The target is a cystatin domain-containing protein from Mytilus galloprovincialis.

Target sequence: MAFEPGAYMVERKCGAEEQQLVGSTQMKQAVQRARNGEDPGEMLALTYRSQVVNGFQYVVKVKTADNVFLLLKILQPPGTTRANAQFERLKVTDQIPIDF

Starting minibinder: SEEEDIEEFLRTLIKILKEGLEAVRNPPGYMSREKLRSNAESLLRASENILKMYEGRPIFRKYLDRAEELRQKIVEALKAQ

A model of the two together, with the target as the first chain:
């Protein structure tokens, strides 16, 4: 994972919490902007890695409605919940599975 | 409320610490032992900083105690390697 060279823990399957993280309207809109207006539709959260820094950082692998695989870097500020998580950037990937 | 948000934040820290402990105890084959150790040590340092942020507020003590317990288990698991 050249995209995320930090101290991320091991890749794990996403659950409901990670699906909520990528399913918000705010997150979908940020992804759409980063993809030059391409609507990702309902993104399926597949796997993720997390790390603790000054809050939490996540890299979440998702599949868009049109079957594009993306890695999303998402930041959660200290003392906040998943509702405050912020999109940072994305990469398009064709790797399945991804070694972080 | 701010307090409820911090409780949720600390519960997520606890989740990540549990994930770190499991990874150290059952390392995935795709991650080198050196990289896993390095990442676990970074987790220990970063989590310590978070615990210090809230250590003076008794309402969060149960979460801080649980997190410290998990941190010590990670330390012990790293020594056993």
């Amino acid at each position: 994972m050249a995209f995320e060279p930090g101290a991320y823990m091991v890749e794990r399957k996403c659950g409901a919490e990670e699906q909520q993280l990528v399913g918000s309207t705010q997150m979908k809109q940020a992804v759409q902007r980063a993809r030059n207006g391409e609507d990702p539709g309902e993104m399926l959260a597949l796997t993720y890695r997390s790390q603790v820094v000054n809050g939490f950082q996540y890299v979440v692998k998702v599949k868009t409605a049109d079957n594009v695989f993306l890695l999303l870097k998402i930041l959660q500020p200290p003392g906040t919940t998943r509702a405050n998580a912020q999109f940072e950037r994305l990469k398009v990937t064709d790797q399945i599975p991804i070694d972080f | 409320s701010e307090e409820e948000d911090i409780e949720e934040f600390l519960r997520t820290l606890i989740k990540i610490l549990k994930e770190g402990l499991e990874a150290v105890r059952n390392p995935p084959g795709y991650m080198s032992r050196e990289k896993l150790r390095s990442n676990a040590e970074s987790l220990l340092r970063a989590s310590e900083n978070i615990l210090k942020m809230y250590e003076g507020r008794p309402i969060f003590r149960k979460y801080l105690d649980r997190a410290e317990e998990l941190r010590q288990k990670i330390v012990e698991a790293l020594k056993a390697q």

All structures and binding changes here came from computational predictions for each variant, not from measurements.

## Mutant 1: positions 16 and 19

Changing the binder's Ile16 to Tyr and Glu19 to Asn left computed binding about level with the parent sequence. In the first helix, Tyr16 kept isoleucine's contacts with target Val52 and Phe56, reached Tyr48 and Ser50, and hydrogen-bonded to Tyr58. Asn19 lost glutamate's hydrogen bond to target Tyr48, so gain and loss may have cancelled. Neither change was kept.

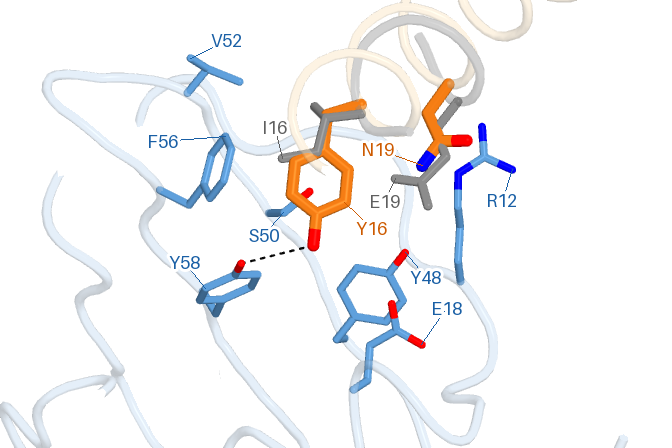
Ile16 to Tyr and Glu19 to Asn near target Arg12, Tyr48, Phe56 and Tyr58, with old side chains gray, new ones orange and target residues blue. Only one of the repeated predictions is pictured each time, with dashes for its possible hydrogen bonds; only those that persist from model to model count as bonds in the text.

## Mutant 2: position 19

With Glu19 changed to Lys, computed binding went down. Glutamate had hydrogen-bonded to target Tyr48 and, through a backbone interaction, to Arg12. Lysine lost those bonds and put a positive charge beside that arginine, which probably repelled it.

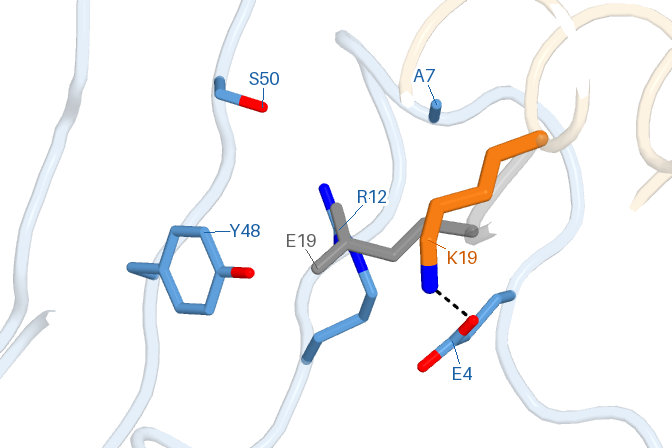
Glu19 to Lys, with target Arg12, Tyr48 and Ser50.

## Mutant 3: positions 23, 35 and 47

Ala23 to Val, Lys35 to Ile and Ser47 to Gly together scored below the parent sequence. Val23 added target Met9 to alanine's contact with Val10, but binder Tyr30 and Asn39 lost their hydrogen bonds to the backbone of that same loop. Glycine may also have loosened the binder's second helix, though no single change could be blamed.

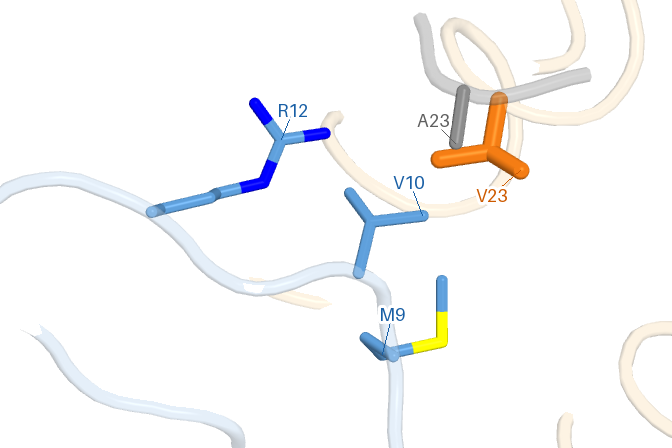
Ala23 to Val, with target Met9, Val10 and Arg12.

## Mutant 4: positions 7 and 22

Computed binding went up with Glu7 to Ala and Glu22 to Asp. Position 7 had no lasting target contact either way. Glu22 had only grazed target Arg12, whereas the shorter aspartate formed a salt bridge with it. That was the likelier source of the gain, although it was not tested alone. This mutant became the parent sequence.

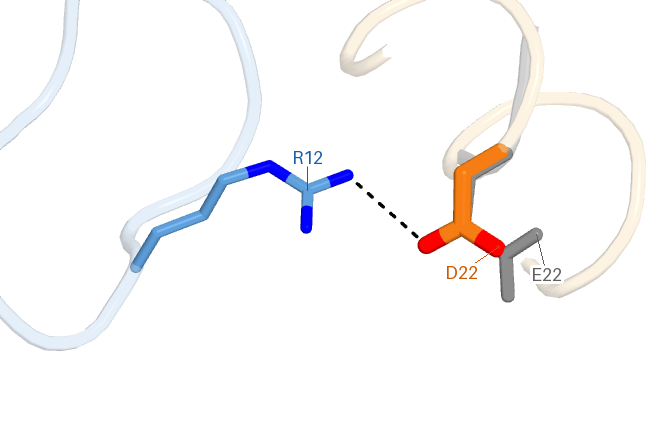
Glu22 to Asp, with target Arg12.

## Mutant 5: position 15

Lys15 to Asn sent computed binding sharply down. From the first helix, lysine had formed salt bridges with target Glu17 and Glu18. Short, neutral asparagine made no stable contact, and the bridge from binder Glu8 to target Arg82 vanished too. This acidic patch appeared to need a long, positive partner.

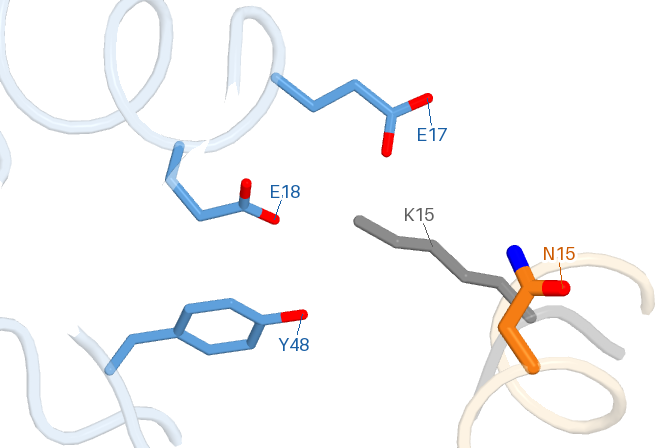
Lys15 to Asn, with target Glu17, Glu18 and Tyr48.

## Mutant 6: positions 9, 15 and 30

The mutant carrying Phe9 to Ser, Lys15 to Ile and Tyr30 to Leu scored far below the parent sequence. It could not be placed reliably on the target, so its contacts were unknown. It had given up the ring that lay against target Gly55, Phe56, Pro78 and Gly79, the charge paired with Glu17 and Glu18, and the tyrosine bonded to the Glu11 backbone. Any of these could have mattered.

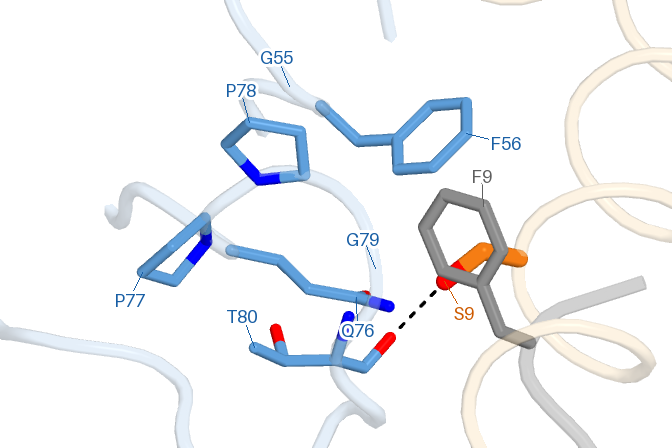
Phe9 to Ser, with target Gly55, Phe56, Pro78 and Gly79.

## Mutant 7: positions 8, 35 and 53

Glu8 to Tyr, Lys35 to Ala and Met53 to Leu produced a large drop in computed binding. The complex was too uncertain to read. In the parent sequence, Glu8 had formed a salt bridge with target Arg82 and Lys35 had bonded to the Gly6 backbone, while Met53 only brushed the target. Losing those polar links was a plausible cause.

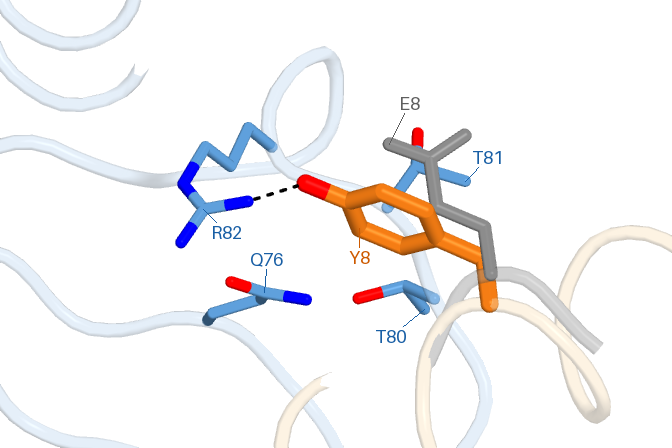
Glu8 to Tyr, with target Thr81 and Arg82.

## Mutant 8: positions 13 and 22

When Leu13 became Tyr and Asp22 went back to Glu, computed binding fell steeply. Leucine had rested against target Val52 and Phe56, but tyrosine kept only Phe56, perhaps being too bulky for this hydrophobic spot. The reversion also removed the salt bridge to target Arg12, so both changes may have contributed.

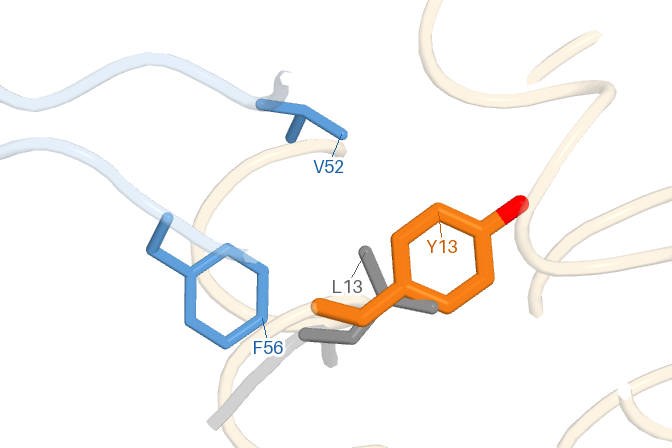
Leu13 to Tyr, with target Val52 and Phe56.

## Mutant 9: position 46

Ala46 to Val, in the second helix, scored far below the parent sequence. Alanine had sat against target Val52, and the mutant gave no trustworthy binding arrangement. Valine branches right beside the backbone and suits helices poorly, so it may have crowded this close approach.

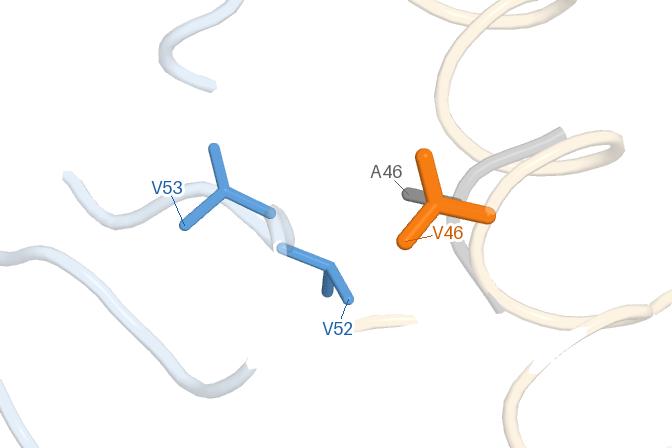
Ala46 to Val, with target Val52 and Val53.

## Mutant 10: positions 5, 6 and 19

Computed binding went down with Asp5 to Glu, Ile6 to Thr and Glu19 to His. Position 5 still touched target Thr81, and position 6 still only skimmed Gly79. His19 stayed against target Arg12 but lost the hydrogen bonds to it and to Tyr48, making it the most visible suspect.

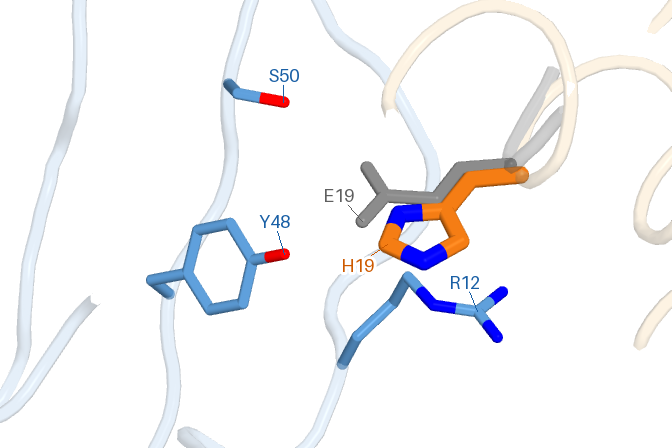
Glu19 to His, with target Arg12, Tyr48 and Ser50.

## Mutant 11: positions 36 and 40

Leu36 to Tyr with Ala40 to Phe scored about the same as the parent sequence. In the second helix, Phe40 reached target Met9, which alanine had not. Tyr36 lost leucine's faint contact with Met9 and Val10, and binder Met31 left Val10. The extra bulk seemingly just traded contacts, and was not kept.

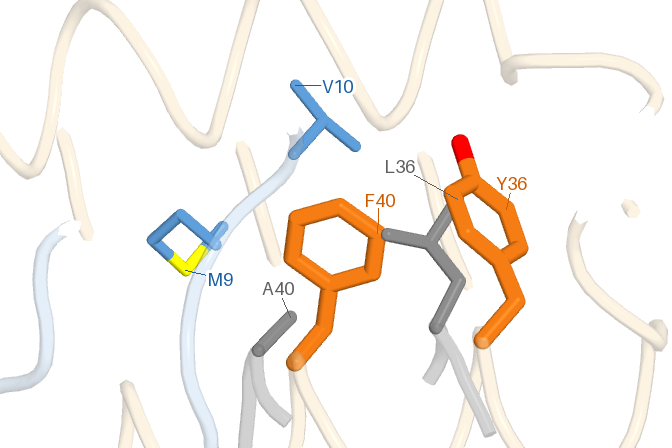
Ala40 to Phe and Leu36 to Tyr, with target Met9 and Val10.

## Mutant 12: positions 9 and 46

Pairing Phe9 to His with Ala46 to Glu lowered computed binding. His9 lost target Gly55 but hydrogen-bonded to the backbone of Gly79 and Thr80, while Glu46 touched Val53 as well as Val52. Both changes put polar groups against largely nonpolar surface, and the new bonds may not have repaid the cost of shedding water.

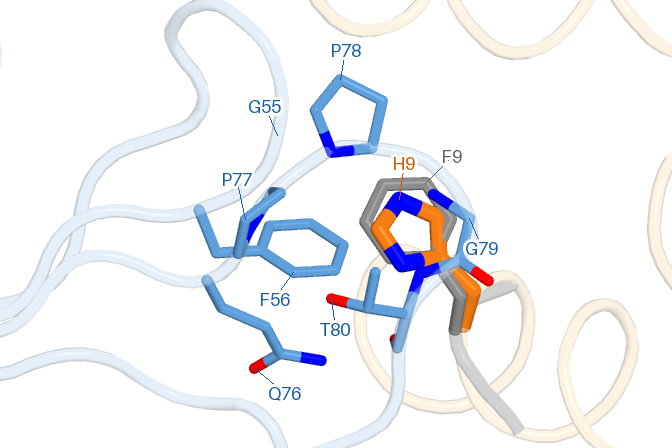
Phe9 to His, with target Phe56, Pro78, Gly79 and Thr80.

## Mutant 13: position 9

On its own, Phe9 to Ile scored below the parent sequence. Isoleucine held target Phe56 and Gly79 and picked up Thr80, but lost Gly55 and Pro78. Being hydrophobic was apparently not enough, as a flat ring probably fitted these glycine and proline surfaces better.

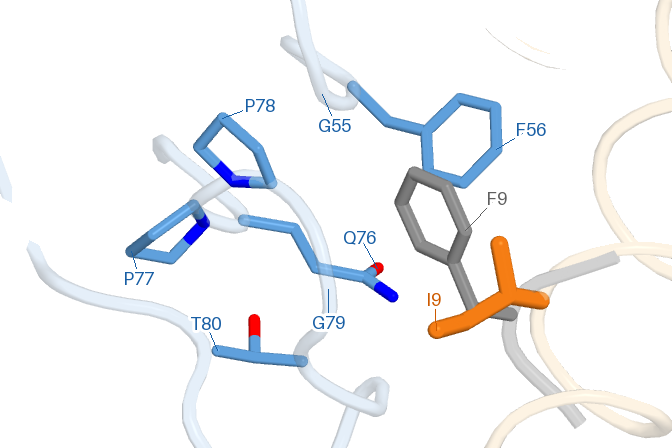
Phe9 to Ile, with target Gly55, Phe56, Pro78 and Thr80.

## Mutant 14: positions 9 and 53

Computed binding dropped a long way with Phe9 to Ser and Met53 to Tyr. Of the ring's partners, serine kept only target Gly79, bonding to its backbone. Tyr53 made no persistent contact, and binder Ile50 came off target Val52. The missing ring was the likely main cost, though the pair could not be separated.

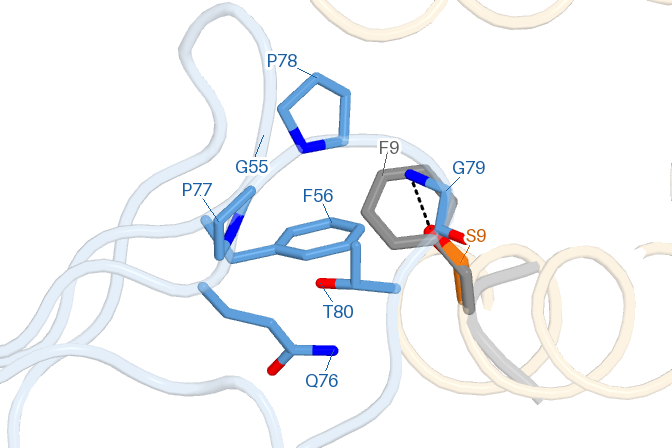
Phe9 to Ser, with target Phe56, Pro78 and Gly79.

## Mutant 15: position 46

Ala46 to Gln raised computed binding. Like alanine, glutamine lay against target Val52. Elsewhere, binder Met53 gained contact with target Pro78 and Leu13 lost Val52. These shifts did not clearly explain the gain, but glutamine, unbranched near the backbone, may have avoided valine's crowding. This mutant became the parent sequence.

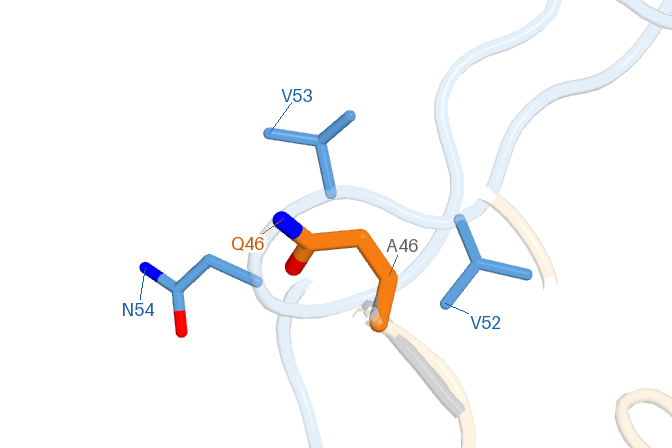
Ala46 to Gln, with target Val52, Val53 and Asn54.

## Mutant 16: positions 33, 46 and 61

Arg33 to Lys, Gln46 to Gly and Arg61 to Lys scored above the parent sequence. Positions 33 and 61 had no regular target contact before or after. Gly46 hardly met target Val52, yet binder Leu13 regained that residue and Phe9 extended to target Pro77. Removing the side chain may have let the helices settle differently, but its effect was not isolated. All three changes were carried forward.

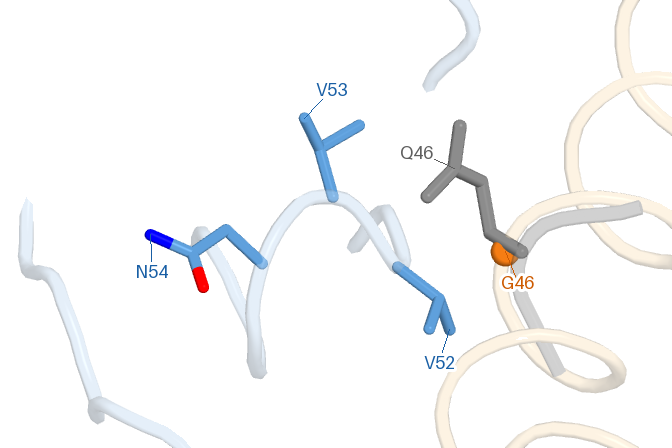
Gln46 to Gly, with target Val52, Val53 and Asn54.

## Mutant 17: position 9

With Phe9 changed to Arg, computed binding went far down. Arginine kept target Phe56 and Gly79 but lost Gly55, Pro77 and Pro78. A flexible, charged side chain presumably suited this uncharged site poorly, and a salt bridge gained between binder Lys15 and target Glu17 did not compensate.

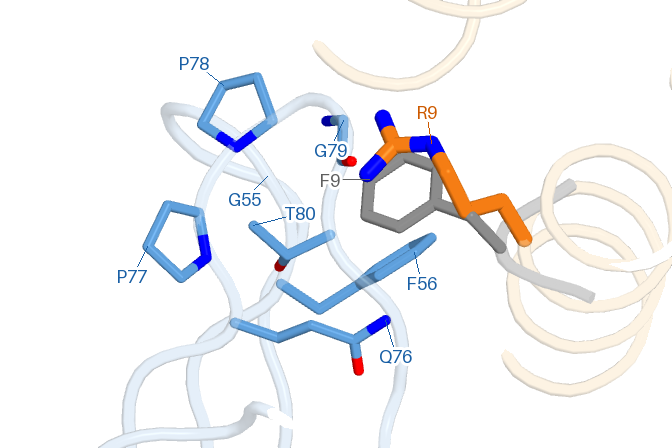
Phe9 to Arg, with target Gly55, Phe56, Pro77 and Pro78.

## What the predictions favored

The best design was mutant 16, which scored far above the start and had a confidently modelled interface. Its net changes were Glu7 to Ala, Glu22 to Asp, Arg33 to Lys, Ala46 to Gly and Arg61 to Lys.

Final sequence: SEEEDIAEFLRTLIKILKEGLDAVRNPPGYMSKEKLRSNAESLLRGSENILKMYEGRPIFKKYLDRAEELRQKIVEALKAQ

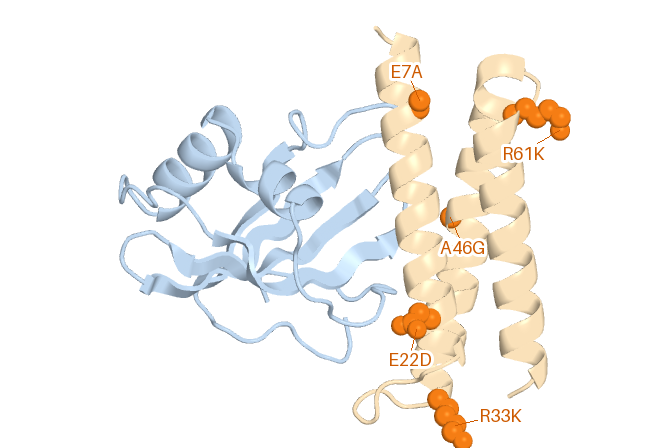
The whole final complex, with the target pale blue, the binder pale orange and side chains that differ from the start as orange spheres.

The predictions favored a hydrophobic center, with binder Phe9 against target Phe56 and the Pro77 to Gly79 loop, and Leu13, Ile16, Leu43 and Ile50 gathered around target Val52. Every mutant that replaced Phe9 scored lower, even when it added hydrogen bonds.

Around that center they favored matched charges: binder Glu8 with target Arg82, Lys15 with Glu18, and Asp22 with Arg12, plus Glu19 hydrogen-bonded to Tyr48. Binder Lys35 and Asn39 supplied hydrogen bonds to the target backbone at Gly6 and Tyr8.

At binder position 46, glutamine was favored over alanine and the best design carried glycine, while valine was strongly disfavored. The predictions also argued against a positive charge at 19, a short neutral residue at 15 and, less certainly, tyrosine at 13.